# Side-chain substitutions in a minibinder against holo-[acyl-carrier-protein] synthase

The target is bacterial holo-[acyl-carrier-protein] synthase.

Target sequence: MILGIGVDLIDVRRIEGIIFRWQHRFLKRIFTEKEIHHCNNKKNPAQRFATRFAAKHAFAKALFPKGADGIHFQHIEIDQRDERPSVNLWGKVKERADAFGVKNIHLMVSHDGDYAVANVVLEG

Starting binder: SIDFKKVQREVIKDDLPPGYFSPEDAELFKKVFEKLFKAMANAKSSKDIAEAVEQFEKDIKEALRKIRESQ

This is the structural model for those sequences.
Amino acid sequence: MILGIGVDLIDVRRIEGIIFRWQHRFLKRIFTEKEIHHCNNKKNPAQRFATRFAAKHAFAKALFPKGADGIHFQHIEIDQRDERPSVNLWGKVKERADAFGVKNIHLMVSHDGDYAVANVVLEG
Amino acid sequence: SIDFKKVQREVIKDDLPPGYFSPEDAELFKKVFEKLFKAMANAKSSKDIAEAVEQFEKDIKEALRKIRESQ
């Protein structure tokens, strides 16, 4: 059973501009240390941060379609340990996913040029 | 002090903003998204869901490539 669907398409230049203005204060608020390390080791870190942000946002839309108070994007970690990225959850986000009956998370991320895209499907 | 909720909302608010895409590019994304949502509405198994996500990945990558080539 599909519990939620989220899609996000963002302009990498917006993320790049925010990172330039706010530096580590923004990164630490949104991304886990593992994500920051992974993205900074890539040729174009802004594209990688943008894909993670798109994934977190798509996940949030899938789990909280009416919007959500207190969502911490650090509690949605995109883990790229194999060919397909996976999602690690903590805190209130994990509590809601468990309460909602989420059993499988289908995640896709990609980027090309100035754009990053993500799709999340929550299956119960 | 930094209002991280406001910054987060500024990054998110224009998922597919009208001013960033030509009408042709916006229509291309719309067709890809519609195809995904239709496939999900018809999905009957985890396999169907996974296949729809994989097809979306192919379709969106092609759409992005076409946009890049038109620049």
């Amino acid at each position: 059973m599909i519990l939620g669907i989220g899609v996000d398409l963002i302009d990498v230049r917006r993320i790049e501009g925010i990172i330039f203005r706010w530096q580590h204060r923004f990164l630490k608020r949104i991304f886990t240390e593992k994500e920051i390390h992974h993205c900074n080791n890539k040729k174009n870190p802004a594209q990688r941060f943008a894909t993670r942000f798109a994934a977190k946002h798509a996940f949030a839309k899938a789990l909280f379609p009416k919007g959500a108070d207190g969502i911490h994007f650090q509690h949605i970690e995109i883990d790229q340990r194999d060919e397909r990225p996976s999602v690690n959850l903590w805190g209130k986000v994990k509590e809601r996913a468990d309460a909602f009956g989420v059993k499988n998370i289908h995640l896709m991320v990609s980027h090309d040029g100035d754009y990053a895209v993500a799709n999340v499907v929550l299956e119960g | 002090s930094i209002d991280f909720k406001k910054v987060q909302r500024e990054v998110i608010k224009d998922d597919l903003p009208p001013g960033y895409f030509s009408p042709e590019d916006a229509e291309l994304f719309k067709k890809v998204f519609e195809k995904l949502f239709k496939a999900m509405a018809n999905a009957k198994s985890s396999k169907d869901i996974a296949e729809a996500v994989e097809q979306f990945e192919k379709d969106i990558k092609e759409a992005l490539r076409k946009i890049r080539e038109s620049q």

Every structure and every change in binding described here comes from computation rather than measurement.

## Helix 3 and the N-terminal segment

After I60->R, the binder is predicted to hold the target far more loosely than the starting design does. I60, on helix 3, rests against target V117, and the variant has no reliable pose. Arginine probably fits poorly because it brings a charge onto a nonpolar patch of strand.

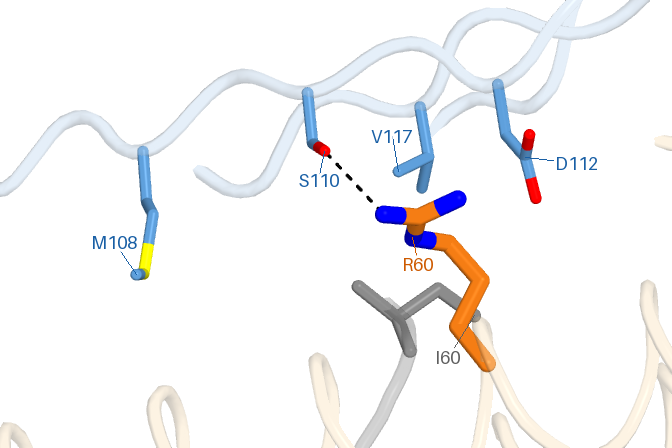
I60->R near target M108, S110, D112 and V117, with the old side chain in gray, the new one in orange and target residues in blue. These views use one predicted model apiece and draw its polar contacts as dashes; some don't hold up in repeat predictions, and the text doesn't count them.

Q8->H, on helix 1, neither helps nor hurts modelled binding. Histidine leans on target F73 as glutamine does, and a new salt bridge from binder E10 to target R21 brings no evident benefit. The starting design remains the current lead.

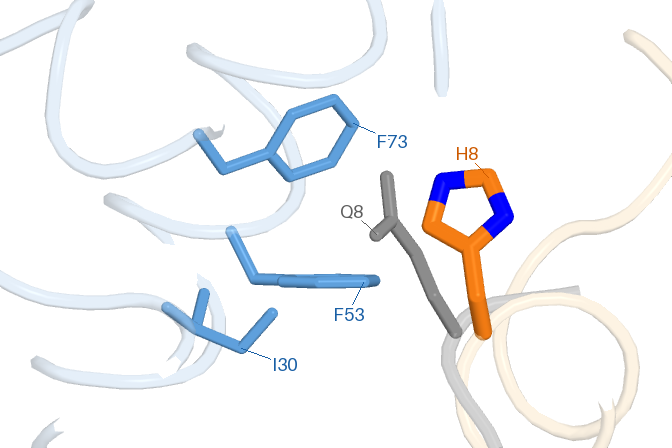
Q8->H beside target I30, F53 and F73.

Predicted binding of the R65->P variant is severely impaired. R65 only grazes target D112, yet no convincing complex forms without it. Proline could disrupt helix 3, though the loss of arginine may matter in itself.

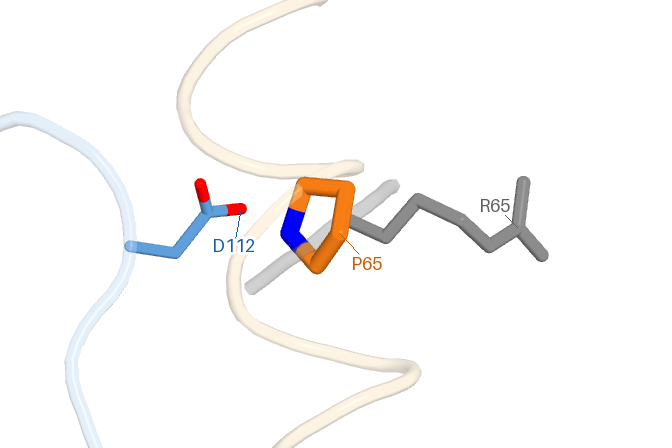
R65->P with target D112.

Bearing I2->V and F56->S, the binder is expected to bind much less strongly. Binder I2 merely brushes target R25, whereas F56 covers target M108, V117 and N119. The variant cannot be placed reliably, plausibly because serine leaves that patch bare, although the two substitutions are not separated.

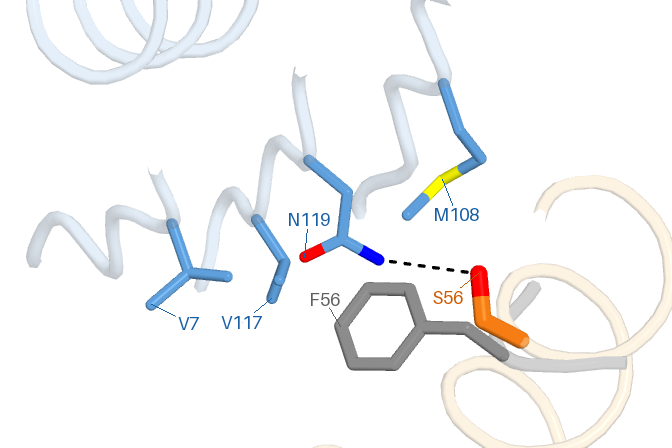
F56->S opposite target V7, M108, V117 and N119.

Together, L64->T and R68->Q badly compromise predicted affinity. In the current lead, L64 lies against target D112 and Y115, and R68 forms a salt bridge with that aspartate. The pair gives up both nonpolar bulk and a positive charge, and either loss could explain the lack of a settled pose.

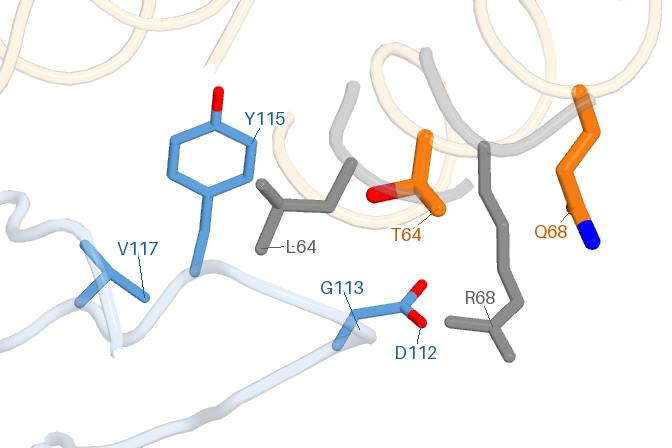
L64->T and R68->Q, overlaid on the earlier pose, near target D112, G113, Y115 and V117.

After K61->A and R65->A, the binder's modelled grip is far looser. These residues only skim target S110 and D112, respectively, so the contacts do not explain why the pose becomes uncertain. Alanine suits helices, which makes longer-range electrostatics a possible cause.

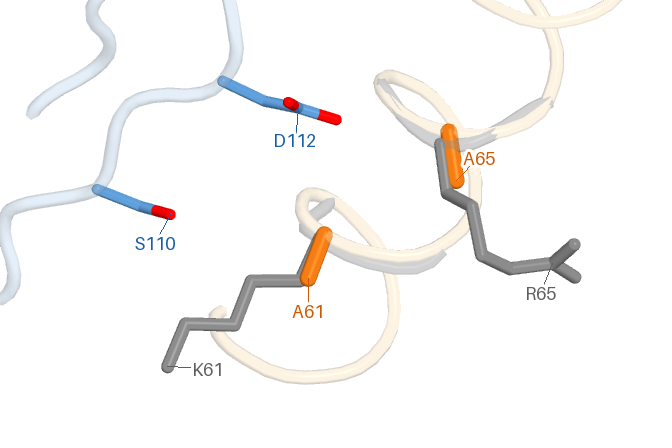
K61->A and R65->A with target S110 and D112.

## Helix 1, the adjoining loop and the face of helix 3

When D14->E is evaluated, computed binding is about the same. D14 has no steady partner, and the longer glutamate only just reaches target R14. The substitution is not kept.

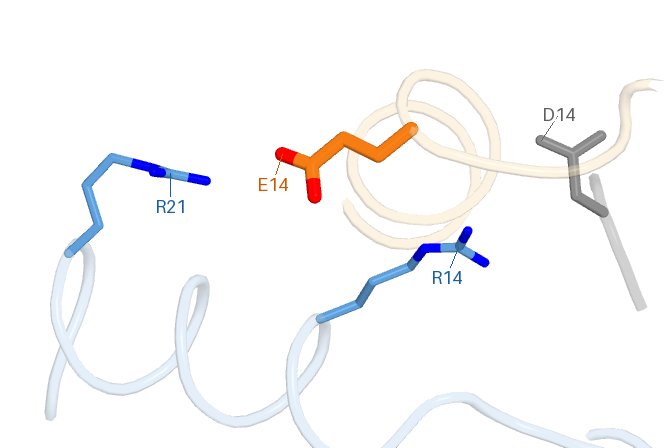
D14->E near target R14 and R21, with the old binder overlaid on the new pose.

The design with F21->Y and R68->P has impaired predicted binding. F21, in the loop after helix 1, nestles against target L9 and Y115, where an added hydroxyl may be awkward. Proline removes the salt bridge to target D112 and may distort the end of helix 3. No dependable pose emerges, and either substitution could be responsible.

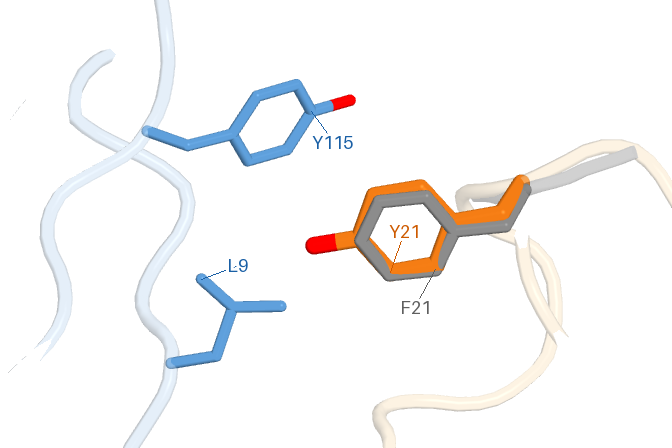
F21->Y beside target L9 and Y115.

With E10->F and F56->A, the binder is predicted to bind far less strongly. E10 makes a backbone hydrogen bond to target R14, and F56 spans target M108, V117 and N119. Once again a design with a small residue at 56 has no clear pose, suggesting that the ring matters, though again a second substitution clouds the reading.

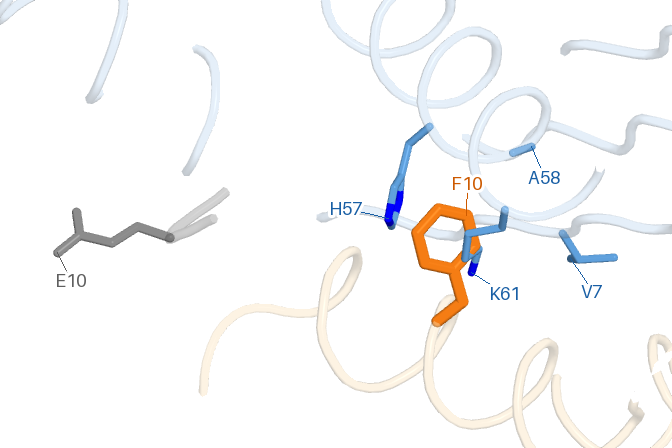
E10->F, overlaid on the earlier pose, with target V7, H57, A58 and K61.

The combination of F4->L and I60->W greatly boosts predicted affinity and becomes the current lead. Where isoleucine meets only target V117, tryptophan also reaches target L9, S110, H111, D112 and Y115, and hydrogen-bonds to S110. An indole offers a broad nonpolar face and an NH donor, which seem well matched to this mixed surface.

The pose also shifts: binder L16 and P18 gain packing against target V7 and L9, respectively, and binder Y20 hydrogen-bonds to the backbone of target D11. Position 4 has no steady contact in either design, so tryptophan is the likelier cause, but it is not tested alone.

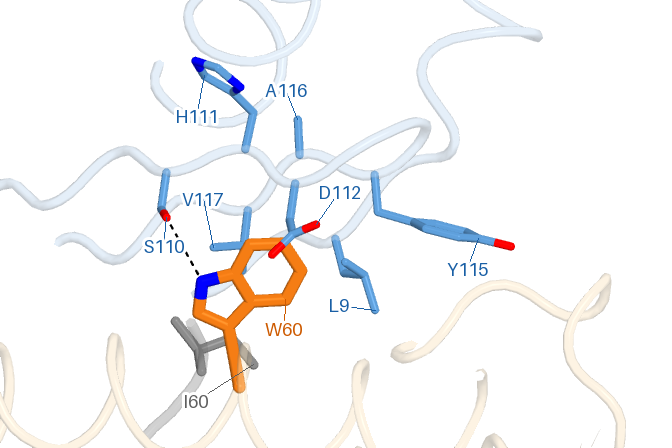
I60->W among target L9, S110, H111, D112, Y115, A116 and V117.

After I2->M and W60->N, the binder is expected to hold on far more loosely than the current lead. Binder I2 has no stable contact in that lead, whereas W60 is extensively engaged. Asparagine can donate a hydrogen bond but cannot replace the indole's surface, which probably explains the absence of a credible pose, although methionine may contribute.

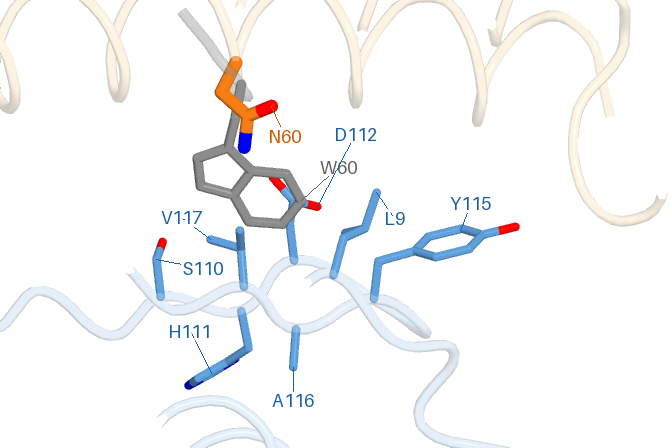
W60->N, overlaid on the earlier pose, among target residues including L9, S110, Y115 and V117.

## Helix 2 and its neighbours along the target's strands

M40->L helps modelled binding and is carried forward. On helix 2, leucine touches the same target residues as methionine: I2, I5 and V121. Being branched and less flexible, it may fill this hydrophobic patch at a lower entropic cost. Elsewhere, binder I2 gains target G4 and I5, and binder V7 gains target I5, while the recently acquired contacts of binder L16, P18 and Y20 disappear.

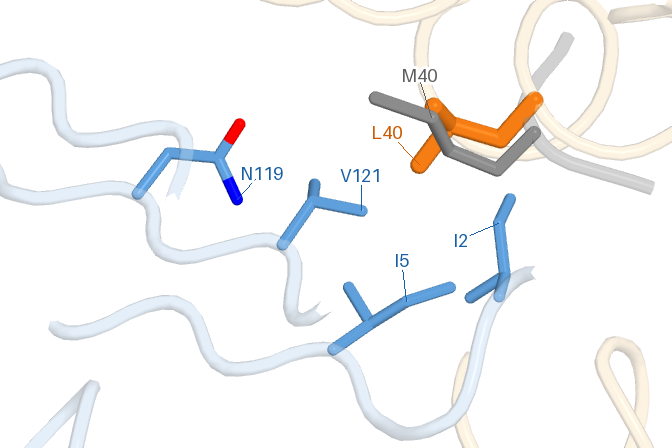
M40->L against target I2, I5, N119 and V121.

In this background, predicted binding of the D14->E variant is essentially unchanged. Glutamate turns a glancing contact with target K61 into a salt bridge. However, binder V7 leaves target I5, and binder D15 loses its hydrogen bond to the backbone of target L9, so gains and losses may cancel. The current lead keeps D14.

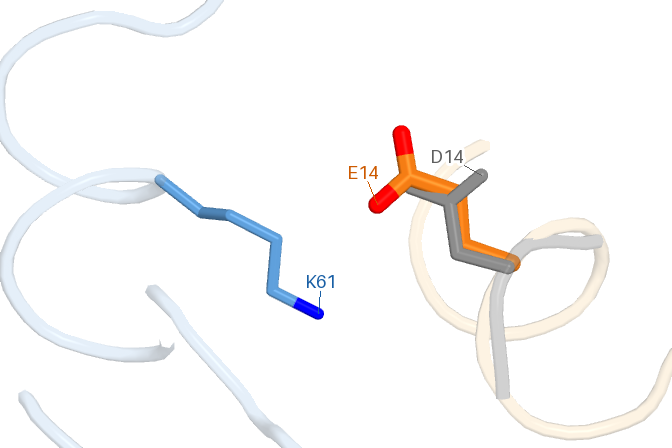
D14->E with target K61.

Bearing F29->D and L40->F, the binder is computed to bind much less strongly, with no well-defined pose. Aspartate puts a charge where F29 covers target L9, while phenylalanine may crowd the space that leucine occupies against target I2, I5 and V121. Either could undermine the nonpolar face of helix 2.

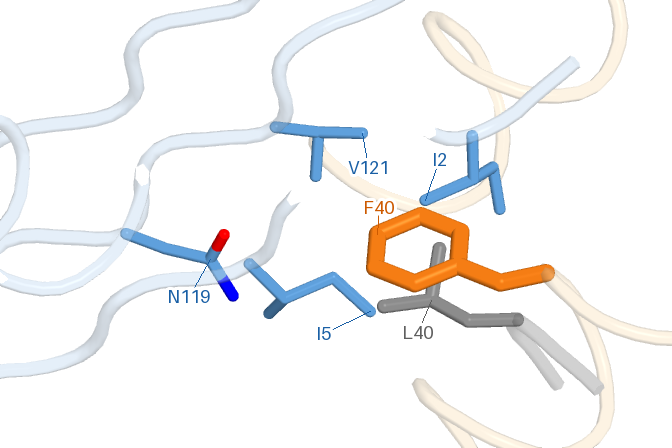
L40->F against target I2, I5, N119 and V121.

The pair S46->H and F56->H compromises predicted affinity. H46 keeps serine's hydrogen bond to target E123 and adds packing there and on target N104. H56 retains target M108 and N119 but loses target V7 and V117, both of which F56 reaches in the current lead. Among other rearrangements, binder W60 loses its hydrogen bond to target S110. The smaller, more polar ring at 56 is the likelier culprit, though its effect is not isolated.

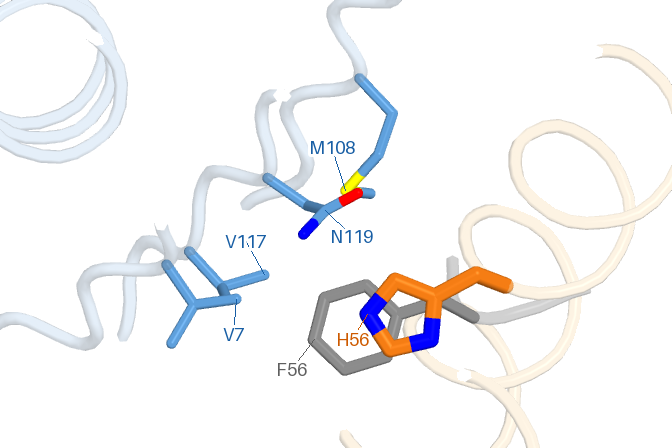
F56->H opposite target V7, M108, V117 and N119.

## The margins of the interface

After R68->Q, the modelled binder holds on about as tightly as the current lead, which keeps its arginine. Glutamine gives up the salt bridge to target D112 and finds no other steady partner, so the bridge appears dispensable here. This casts suspicion on L64->T in the earlier pair, although that design had a different background, without W60.

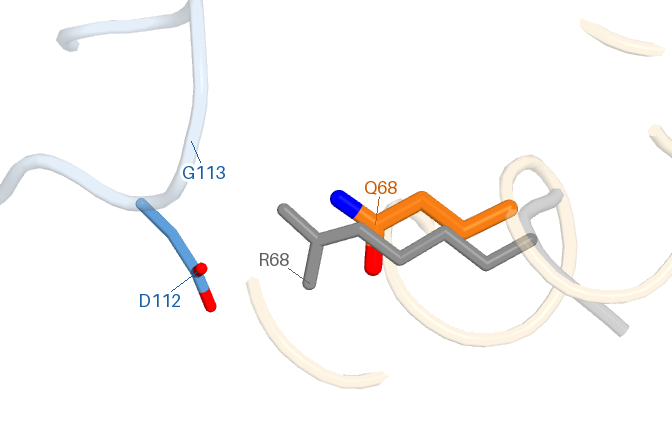
R68->Q near target D112 and G113.

L36->S, on helix 2, hurts computed binding. Leucine lightly touches target V7 and N119, and serine keeps only the latter, while binder V53 gains target V121. Such small contact changes hardly explain the result; leucine may instead support the binder's own helical packing.

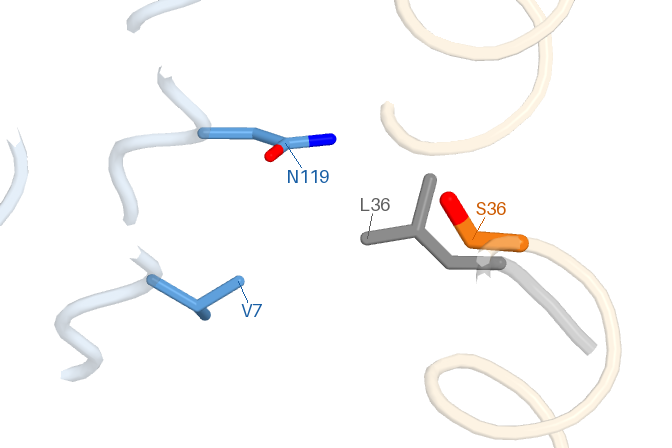
L36->S near target V7 and N119.

Predicted binding improves in the design with D14->E and D15->N, and both are kept. E14 again forms a salt bridge with target K61, and binder V7 again leaves target I5. D15 pairs with target K61 too, but sits close to the like charge of target D8. Neutral N15 gives up that bridge, avoids the repulsion and hydrogen-bonds to the backbone of target V7 as well as L9. Since D14->E alone makes little difference to the same lead, the gain points to asparagine, perhaps helped by E14 taking over the lysine.

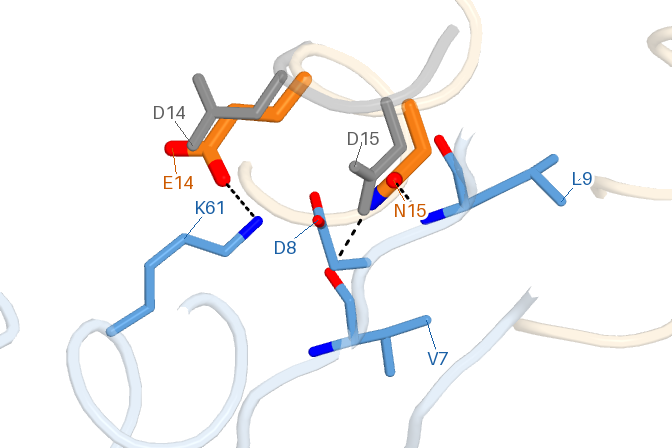
D14->E and D15->N beside target V7, D8, L9 and K61.

## The interface as a whole

The best design overall carries F4->L, D14->E, D15->N, M40->L and I60->W. It is predicted to bind far better than the start, with a confidently modelled interface.

Final binder: SIDLKKVQREVIKENLPPGYFSPEDAELFKKVFEKLFKALANAKSSKDIAEAVEQFEKDWKEALRKIRESQ

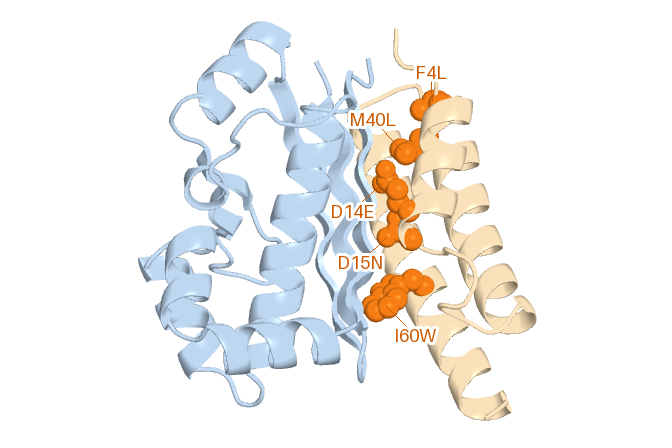
The final complex, with the target in pale blue, the binder in pale orange and side chains that differ from the start as orange spheres.

The predictions favor a broad hydrophobic face laid across the target's strands. On helix 3, that means tryptophan at 60, reaching from target L9 to S110 and V117, and phenylalanine at 56 over target M108, flanked by binder I49, V53 and L64. Binder F21, F29, F33 and F37 cover target L9, V7 and I5, while leucine is preferred to methionine at 40 and to serine at 36.

At the polar rim, they favor a neutral amide at 15 that bonds to the target's backbone, alongside glutamate at 14 facing target K61. Individual salt bridges seem to count for little, as adding one at 14 or removing one at 68 scarcely changes predicted binding. The predictions argue against arginine at 60 and proline in helix 3. Less certainly, since the evidence comes from paired substitutions, they also disfavor small or polar residues at 56, 60 and 64, charge at 29, extra bulk at 40, and stripping the basic side chains from 61 and 65.